Engineering a nanobody against a Pseudomonas GntR-type protein

The target was a GntR C-terminal domain-containing protein from an unclassified Pseudomonas, and the sequence used may represent only one domain. The binding site lay on its helical surface, and the binder was a nanobody of 113 residues.

Target sequence: MAAPDLEQTRQILHARRLTEITLVRLACQQPRRQLQPLRELIAQEREAIARDQRGPAIRLSGEFHLQLAEIAGNGPLAQFLGSLVPLTSLAIAQFEGQARNYCSWQEHSKIIDALQEADAEKAETLMNQHLAHLEQRLLGGL

Starting nanobody: QVQLQESGGGLVQPGGSLRLSCAASGTTVSENFMGWYRQAPGKERELVASIESNGKIDYAESVEGRFTISRDNVKNTLYLQMNSLKPEDTAMYYCRDIDLDSWGQGTQVTVSS

Folding the sequences together gives this model.
Amino acid sequence: MAAPDLEQTRQILHARRLTEITLVRLACQQPRRQLQPLRELIAQEREAIARDQRGPAIRLSGEFHLQLAEIAGNGPLAQFLGSLVPLTSLAIAQFEGQARNYCSWQEHSKIIDALQEADAEKAETLMNQHLAHLEQRLLGGL
Amino acid sequence: QVQLQESGGGLVQPGGSLRLSCAASGTTVSENFMGWYRQAPGKERELVASIESNGKIDYAESVEGRFTISRDNVKNTLYLQMNSLKPEDTAMYYCRDIDLDSWGQGTQVTVSS
């Protein structure tokens, strides 16, 4: 799979933003939402960062979004997101230097807290900010 | 603004002990994922020991049983107790707030007879 160019990356991030705002709202509506797998993914990402394992850290960061999509319970949206997240992971690996996205997992943790509270408005705001920060890091330096 | 200041390094004979300290400001060591790293000349920096906010500790295999990471939440300080030191432990040692990716300036540990 080839990494997207900058214009493709912009379009993919816009599609992710629209999709993932919807997915976090749906996830808040799931009464049996299992958040522990998300916390485990964050823990694994933090360990990878601690050991300077950049590839695994990027993959685990992407897996957070895919697992969240599974919690949301809409199969077609989860499948659509599954086509996008790997492309942005490739873009991160190719374009983002050593600026290192350590605040990404902190932002993921805050999203989990909003899901725990079933606070859909907060979860949407946090997800939107998270993806906007990613867009700025990948595209704003140009 | 996060500041991490290491101290306690020096020259020691094989088998000796040292305690490294990392005084922190602008962050709370008990709330963040903290670690000690080392870098020997010509080698990549490696994780030596880490402690999570919940108290979970991890050590590199090469130091397990000899080194102990700890923290003093009142003094906001991270420690590395280094016992049974070997020449291969010679390195610059760094304190890191892993959550914020903030590093100290390092303290030199030299193990030589």
């Amino acid at each position: 799979m080839a990494a997207p160019d900058l214009e493709q990356t912009r379009q993919i991030l816009h599609a992710r933003r629209l999709t993932e705002i919807t997915l976090v709202r749906l996830a808040c509506q799931q009464p049996r939402r299992q958040l522990q797998p998300l916390r485990e993914l964050i823990a694994q990402e933090r360990e990878a960062i601690a050991r300077d394992q950049r590839g695994p850290a990027i993959r685990l960061s992407g897996e957070f979004h895919l697992q969240l999509a599974e919690i949301a319970g809409n199969g077609p949206l989860a499948q659509f997101l599954g086509s996008l997240v790997p492309l942005t992971s490739l873009a991160i690996a190719q374009f983002e230097g050593q600026a290192r996205n350590y605040c990404s997992w902190q932002e993921h943790s805050k999203i989990i807290d909003a899901l725990q509270e079933a606070d859909a408005e907060k979860a949407e705001t946090l997800m939107n900010q998270h993806l906007a920060h990613l867009e700025q890091r990948l595209l704003g330096g140009l | 603004q996060v500041q991490l200041q290491e101290s306690g390094g020096g020259l020691v004979q094989p088998g000796g002990s040292l305690r490294l300290s990392c005084a922190a400001s602008g962050t709370t060591v008990s709330e963040n994922f903290m670690g000690w790293y080392r870098q020997a000349p010509g080698k990549e920096r490696e994780l030596v020991a880490s402690i999570e906010s919940n108290g979970k500790i991890d050590y590199a295999e090469s130091v397990e049983g000899r080194f102990t990471i700890s923290r003093d939440n009142v003094k906001n300080t991270l420690y590395l107790q280094m016992n049974s030191l070997k020449p291969e432990d010679t390195a610059m040692y760094y304190c890191r707030d892993i959550d914020l990716d903030s590093w100290g300036q390092g303290t030199q540990v030299t193990v030589s007879s």

All structures and binding effects described here were computed, and only experiments could confirm them. Residues are numbered sequentially along each chain, without an antibody numbering scheme.

In the starting model, the target's Ala50 was surrounded by the nanobody's Phe33, Tyr37 and Ile98. Phe33 also lay against target Arg46, while Tyr37 and binder Arg96 formed hydrogen bonds to the target backbone at Ala50 and Ile49, respectively. Target Arg51 rested against binder Leu47 and formed a salt bridge with binder Asp58, which was also close to the like-charged target Glu47. Binder Asp99 contacted target Trp105. Each design below was made from the current lead, initially the starting nanobody, and compared with it.

1. The combination T28I, E52L and D101N was inferior by the score. Binder Thr28 in CDR1 had made no steady contact, Glu52 in CDR2 had grazed target Arg46, and Asp101 in CDR3 had grazed target Arg100 and Tyr102. The mutant could not be placed reliably on the target, and such faint original contacts did not reveal why.

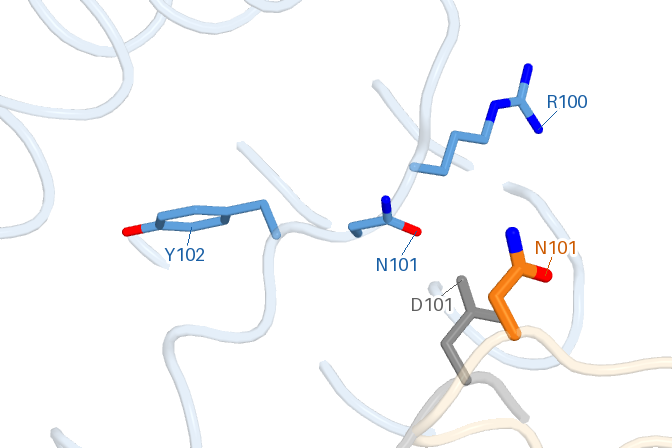
D101N is shown near target Arg100, Asn101 and Tyr102, with the old side chain gray, the new one orange and target residues blue. Each close-up shows one of several predicted models, with close polar atoms joined by dashes; the text goes by what most predictions agree on, which may be fewer bonds.

2. I98L, in CDR3, was predicted to be harmful. The isoleucine had packed against target Ala50, whereas the leucine variant had no dependable binding mode. Since the two residues are isomers, shape probably mattered: isoleucine branches at the beta carbon, and leucine one carbon farther out.

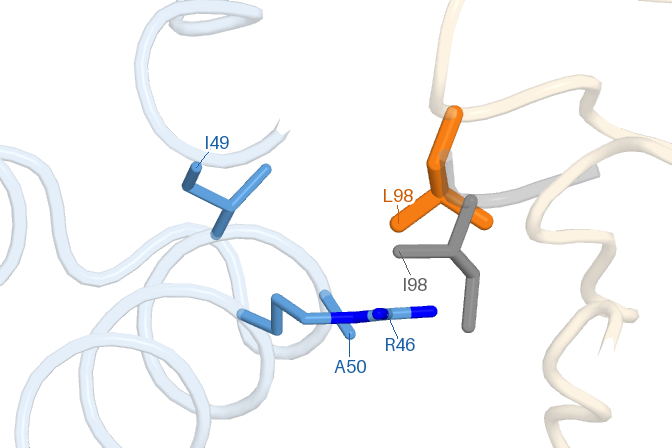
I98L is shown beside target Arg46, Ile49 and Ala50.

3. With D99M, the modelled interface deteriorated. Binder Asp99 in CDR3 had rested on target Trp105, and although methionine often packs well on aromatic rings, no convincing complex emerged. The aspartate's charge or short reach may have counted for more than added hydrophobic surface.

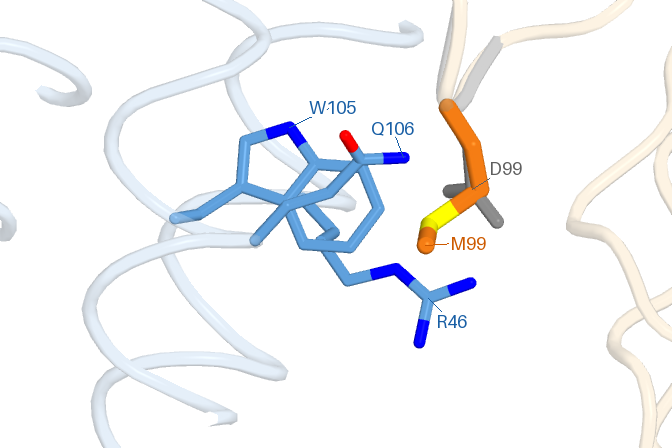
D99M is overlaid on the earlier pose near target Arg46, Trp105 and Gln106.

4. I98T also scored below the current lead, and its placement was uncertain. Threonine kept the beta branch but brought a hydroxyl group to the contact with target Ala50. Branching alone was evidently insufficient, which suggested that this position also needed to be nonpolar.

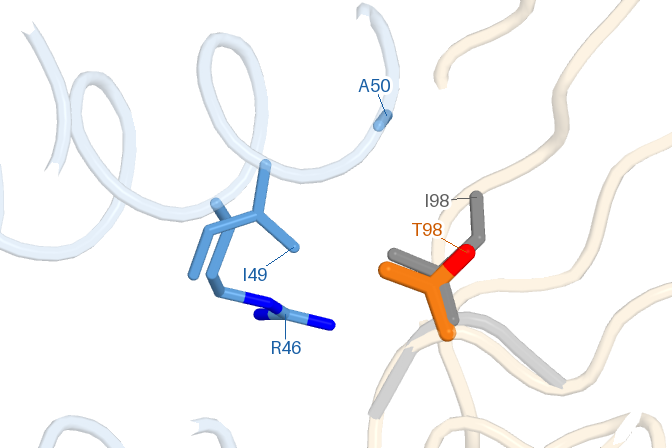
I98T is overlaid on the earlier pose beside target Arg46, Ile49 and Ala50.

5. The prediction for D101I was unfavorable. Binder Asp101 had only brushed target Arg100 and Tyr102, yet the isoleucine variant lacked a trustworthy pose. Loss of a negative charge near the arginine, or a change in the CDR3 conformation, might have been responsible, but the contacts did not settle the matter.

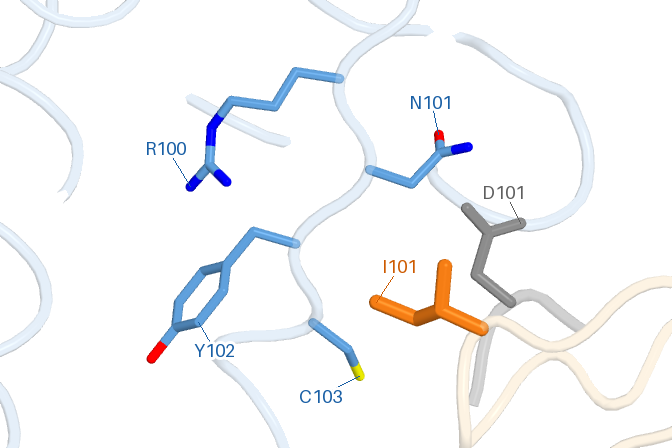
D101I is shown near target Arg100, Asn101, Tyr102 and Cys103.

6. Together, F33Q, D99S and D101N gave an inferior design by the score. They replaced the CDR1 ring that covered target Arg46 and Ala50 with a polar amide and removed two negative charges from CDR3, including the aspartate on target Trp105. No reliable complex was obtained, and the loss could not be assigned to one mutation.

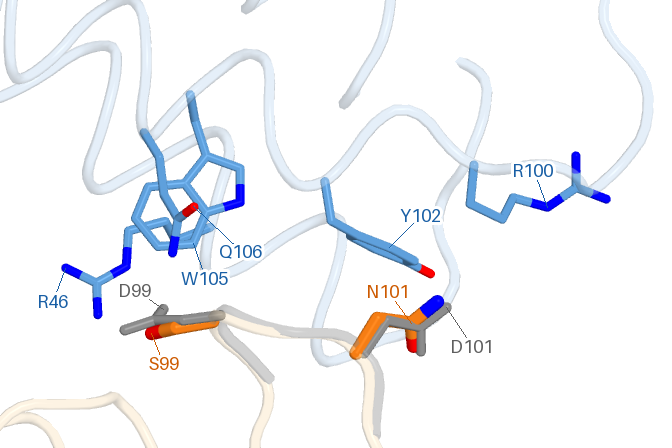
D101N and D99S are overlaid on the earlier pose near target Arg46, Arg100, Tyr102, Trp105 and Gln106.

7. L100E was predicted to be harmless, but offered no clear gain and was not kept. Neither leucine nor glutamate at this CDR3 position made a steady contact with the target. That probably explained why so large a chemical change was tolerated.

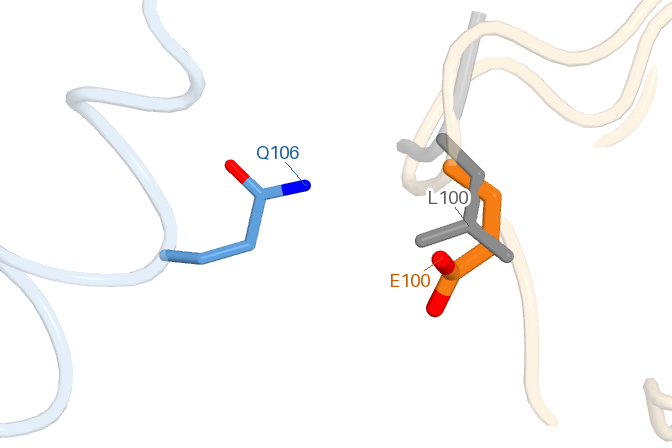
L100E is shown with target Gln106.

8. The modelled interface deteriorated when F33V, E52F and D99G were combined. The side chain on target Arg46 and Ala50 shrank, a bulky ring replaced the glutamate near Arg46, and the side chain on target Trp105 disappeared. Any of these changes could have left the nanobody without a well-defined pose.

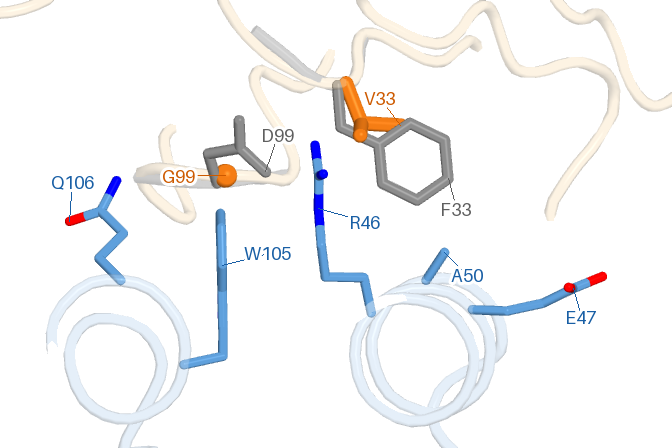
D99G and F33V are overlaid on the earlier pose near target Arg46, Glu47, Ala50, Trp105 and Gln106.

9. A design carrying F33Y, I98F and L100E was inferior by the score and could not be positioned with confidence. Because L100E had been neutral alone, suspicion fell on the other two mutations. Both enlarged side chains that had packed on target Ala50, so crowding was a plausible cause.

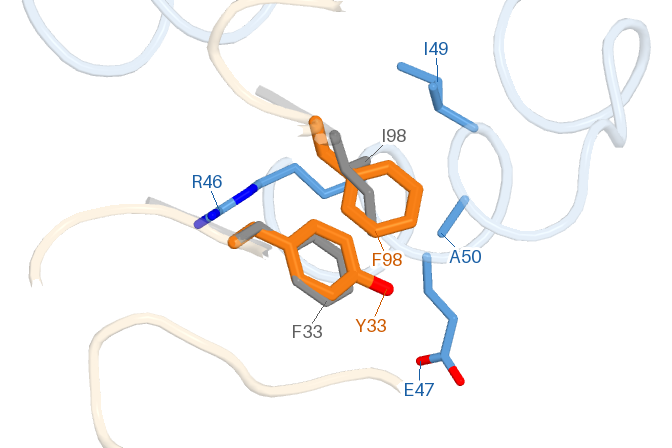
F33Y and I98F are overlaid on the earlier pose beside target Arg46, Glu47, Ile49 and Ala50.

10. F33V, R96W and D101W were jointly predicted to be harmful. Valine offered less surface to target Arg46 and Ala50, and two large rings entered CDR3, one replacing the arginine that had hydrogen-bonded to the backbone of target Ile49. With no credible pose, their separate effects remained unknown.

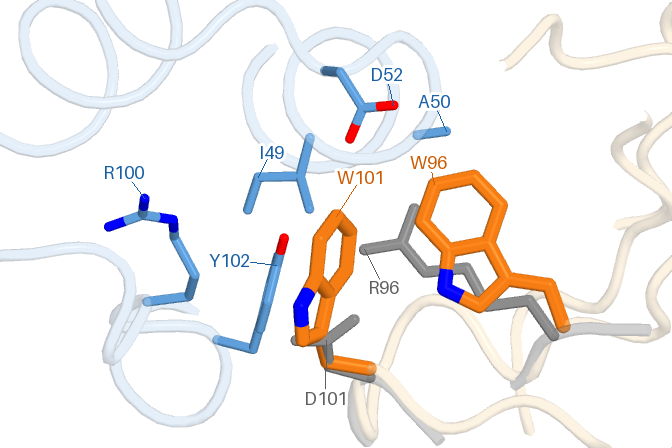
D101W and R96W are overlaid on the earlier pose near target Ile49, Ala50, Asp52, Arg100 and Tyr102.

11. I98E lowered the score and left the binding mode unresolved. A carboxylate is a poor partner for the methyl group of target Ala50 and is costly to shield from water. The result fitted a preference for a nonpolar, beta-branched residue at this position. The starting nanobody remained the current lead.

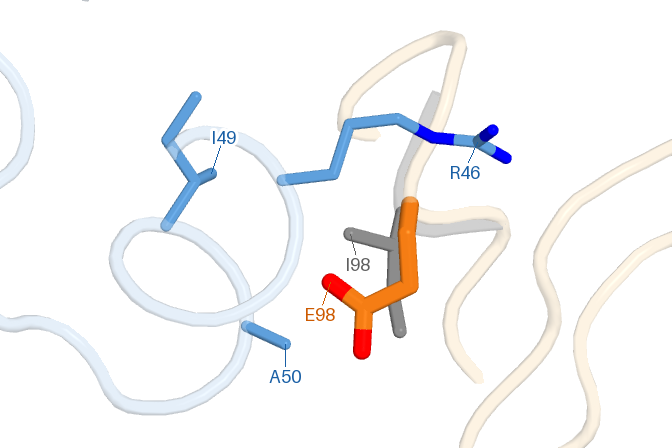
I98E is overlaid on the earlier pose beside target Arg46, Ile49 and Ala50.

12. With E52Q, the modelled interface improved, and this design became the current lead. Binder Glu52 had made only marginal contact with target Arg46, whereas Gln52 formed a hydrogen bond to target Glu47. The amide had nearly the same shape as the carboxylate but could donate a hydrogen bond, and it probably relieved repulsion from Glu47. Elsewhere, binder Arg96 gained a salt bridge with target Asp52.

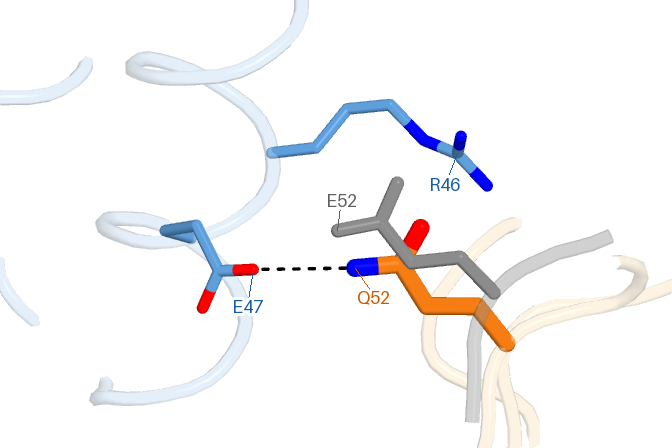
E52Q is shown beside target Arg46 and Glu47.

13. K56M, in CDR2, was predicted to be very harmful. In the current lead, binder Lys56 formed a salt bridge with target Glu47; with methionine, no reliable pose remained. Methionine preserved a long, flexible chain, so the missing positive charge was the likely cause.

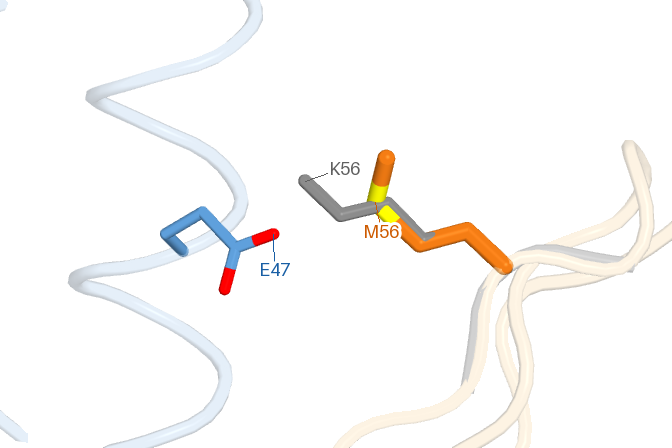
K56M is overlaid on the earlier pose beside target Glu47.

14. The triple mutation D58W, D99Y and L100Y was far inferior by the score. Binder Asp58 had paired with target Arg51, and Asp99 by now paired with target Arg46 while still resting on Trp105. Leu100 only skimmed target Asn101. The aromatic replacements could make neither salt bridge, and the complex became uncertain, although their bulk may also have contributed.

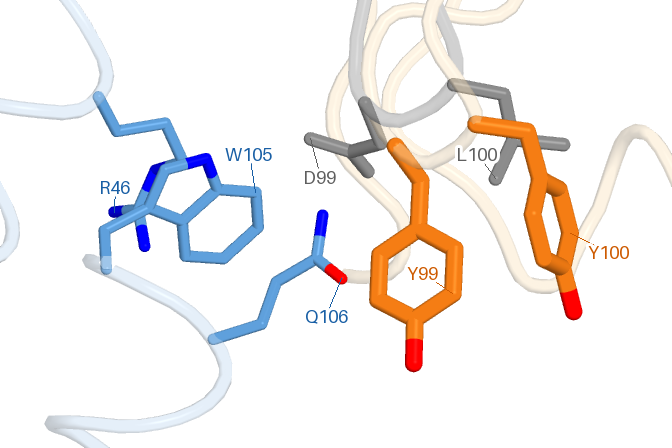
D99Y and L100Y are shown near target Arg46, Trp105 and Gln106.

15. F33L, Y59K and I98V together were predicted to be helpful, and all three passed into the current lead. Leu33 kept the contact with target Arg46 but gave up Ala50, on which Val98, still nonpolar and beta-branched, continued to pack. In CDR2, Tyr59 had made no steady contact, whereas Lys59 used its backbone to hydrogen-bond to target Arg51. The pose shifted, so that binder Gln52 packed on target Ala43 and Arg46 and formed a hydrogen bond to the Ala43 backbone. Binder Arg96 lost its salt bridge to target Asp52, and binder Asp101 lost a contact with target Asn101. The smaller side chains may have allowed the nanobody to reseat, but no single mutation could be credited.

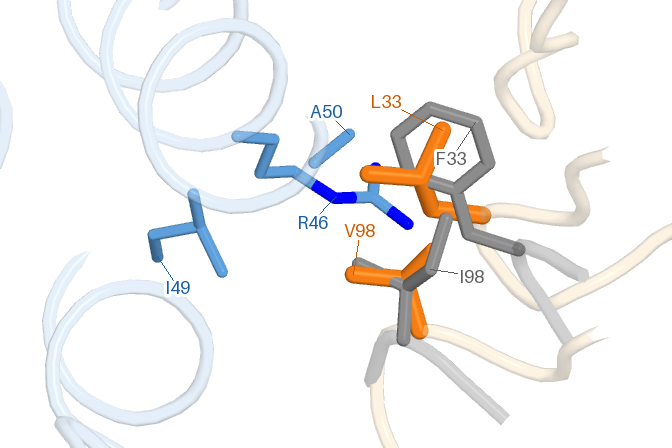
F33L and I98V are shown beside target Arg46, Ile49 and Ala50.

16. D99Q caused the modelled interface to deteriorate sharply. Binder Asp99 had combined a salt bridge to target Arg46 with packing on Trp105, and the glutamine variant had no dependable pose. Glutamine is polar, but like the methionine tried earlier it is longer and uncharged. Both results pointed to a need for a short, acidic side chain.

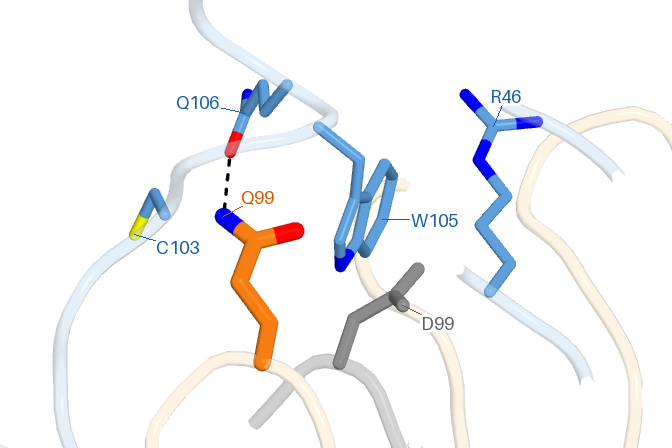
D99Q is shown near target Arg46, Cys103, Trp105 and Gln106.

17. Q52I was inferior by the score, although the nanobody still had a defined pose. Isoleucine retained the packing on target Arg46 but lost both the contact with Ala43 and the hydrogen bond to its backbone. The advantage of glutamine therefore seemed to involve its hydrogen-bonding amide as well as its lack of charge.

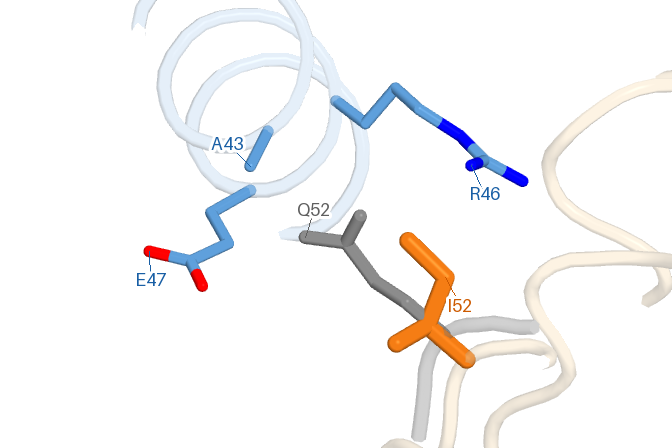
Q52I is shown beside target Ala43, Arg46 and Glu47.

18. K56R was predicted to be helpful and was adopted. Binder Lys56 had by this stage formed salt bridges with target Glu40 and Glu47 and packed on Glu47. Arginine preserved all of these and added packing on target Ala43. Its broad guanidinium group probably covered more of the helix while supplying the charge that methionine had lacked.

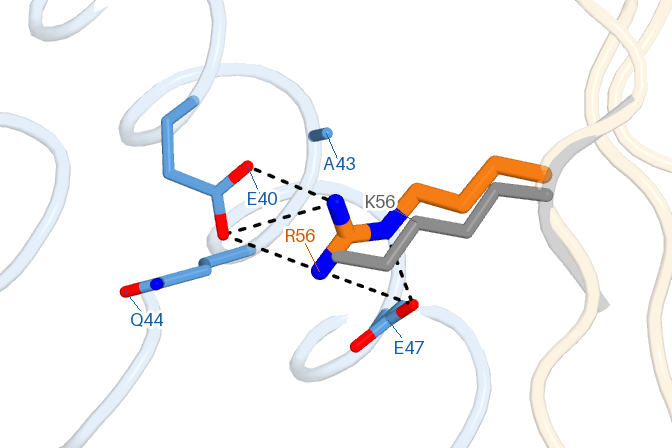
K56R is shown beside target Glu40, Ala43, Gln44 and Glu47.

The best design overall was design 18, which carried F33L, E52Q, K56R, Y59K and I98V. It was far superior to the starting nanobody by the score, and its interface was predicted with confidence.

Final nanobody: QVQLQESGGGLVQPGGSLRLSCAASGTTVSENLMGWYRQAPGKERELVASIQSNGRIDKAESVEGRFTISRDNVKNTLYLQMNSLKPEDTAMYYCRDVDLDSWGQGTQVTVSS

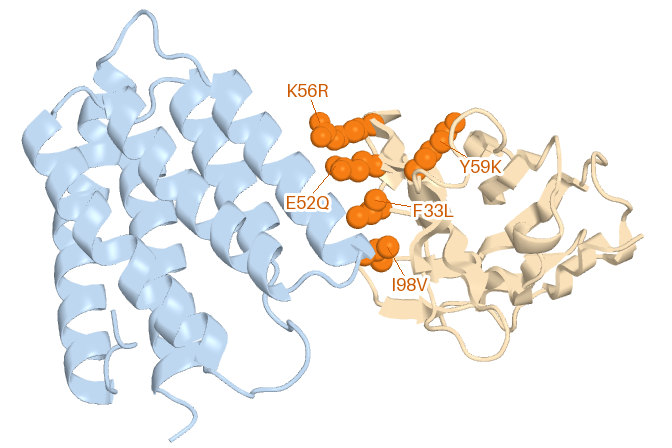
The final complex is shown with the target pale blue, the nanobody pale orange and the side chains that differ from the start as orange spheres.

The predictions favored a binder that matched the charges along the target helix from Glu40 to Arg51. Binder position 56 called for a positive residue, preferably arginine, to meet target Glu40 and Glu47. Aspartate was favored at binder position 99, against target Arg46 and Trp105, and Asp58 paired with target Arg51, although it was never mutated alone. At binder position 52, a neutral amide able to reach the backbone of target Ala43 did better than an acid or isoleucine.

Between these polar contacts, the models favored compact nonpolar packing: valine or isoleucine at binder position 98 on target Ala50, and, in the best combination, leucine at binder position 33 on target Arg46. Binder Tyr37, Leu47 and the backbone of Lys59 completed the contacts with target Ala50 and Arg51, while binder position 100 tolerated glutamate. The changes to avoid, according to the predictions, were removing the charge at binder positions 56 or 99, placing leucine or a polar residue at 98, and replacing Asp101 with isoleucine. Every combination that introduced new aromatic side chains also scored worse.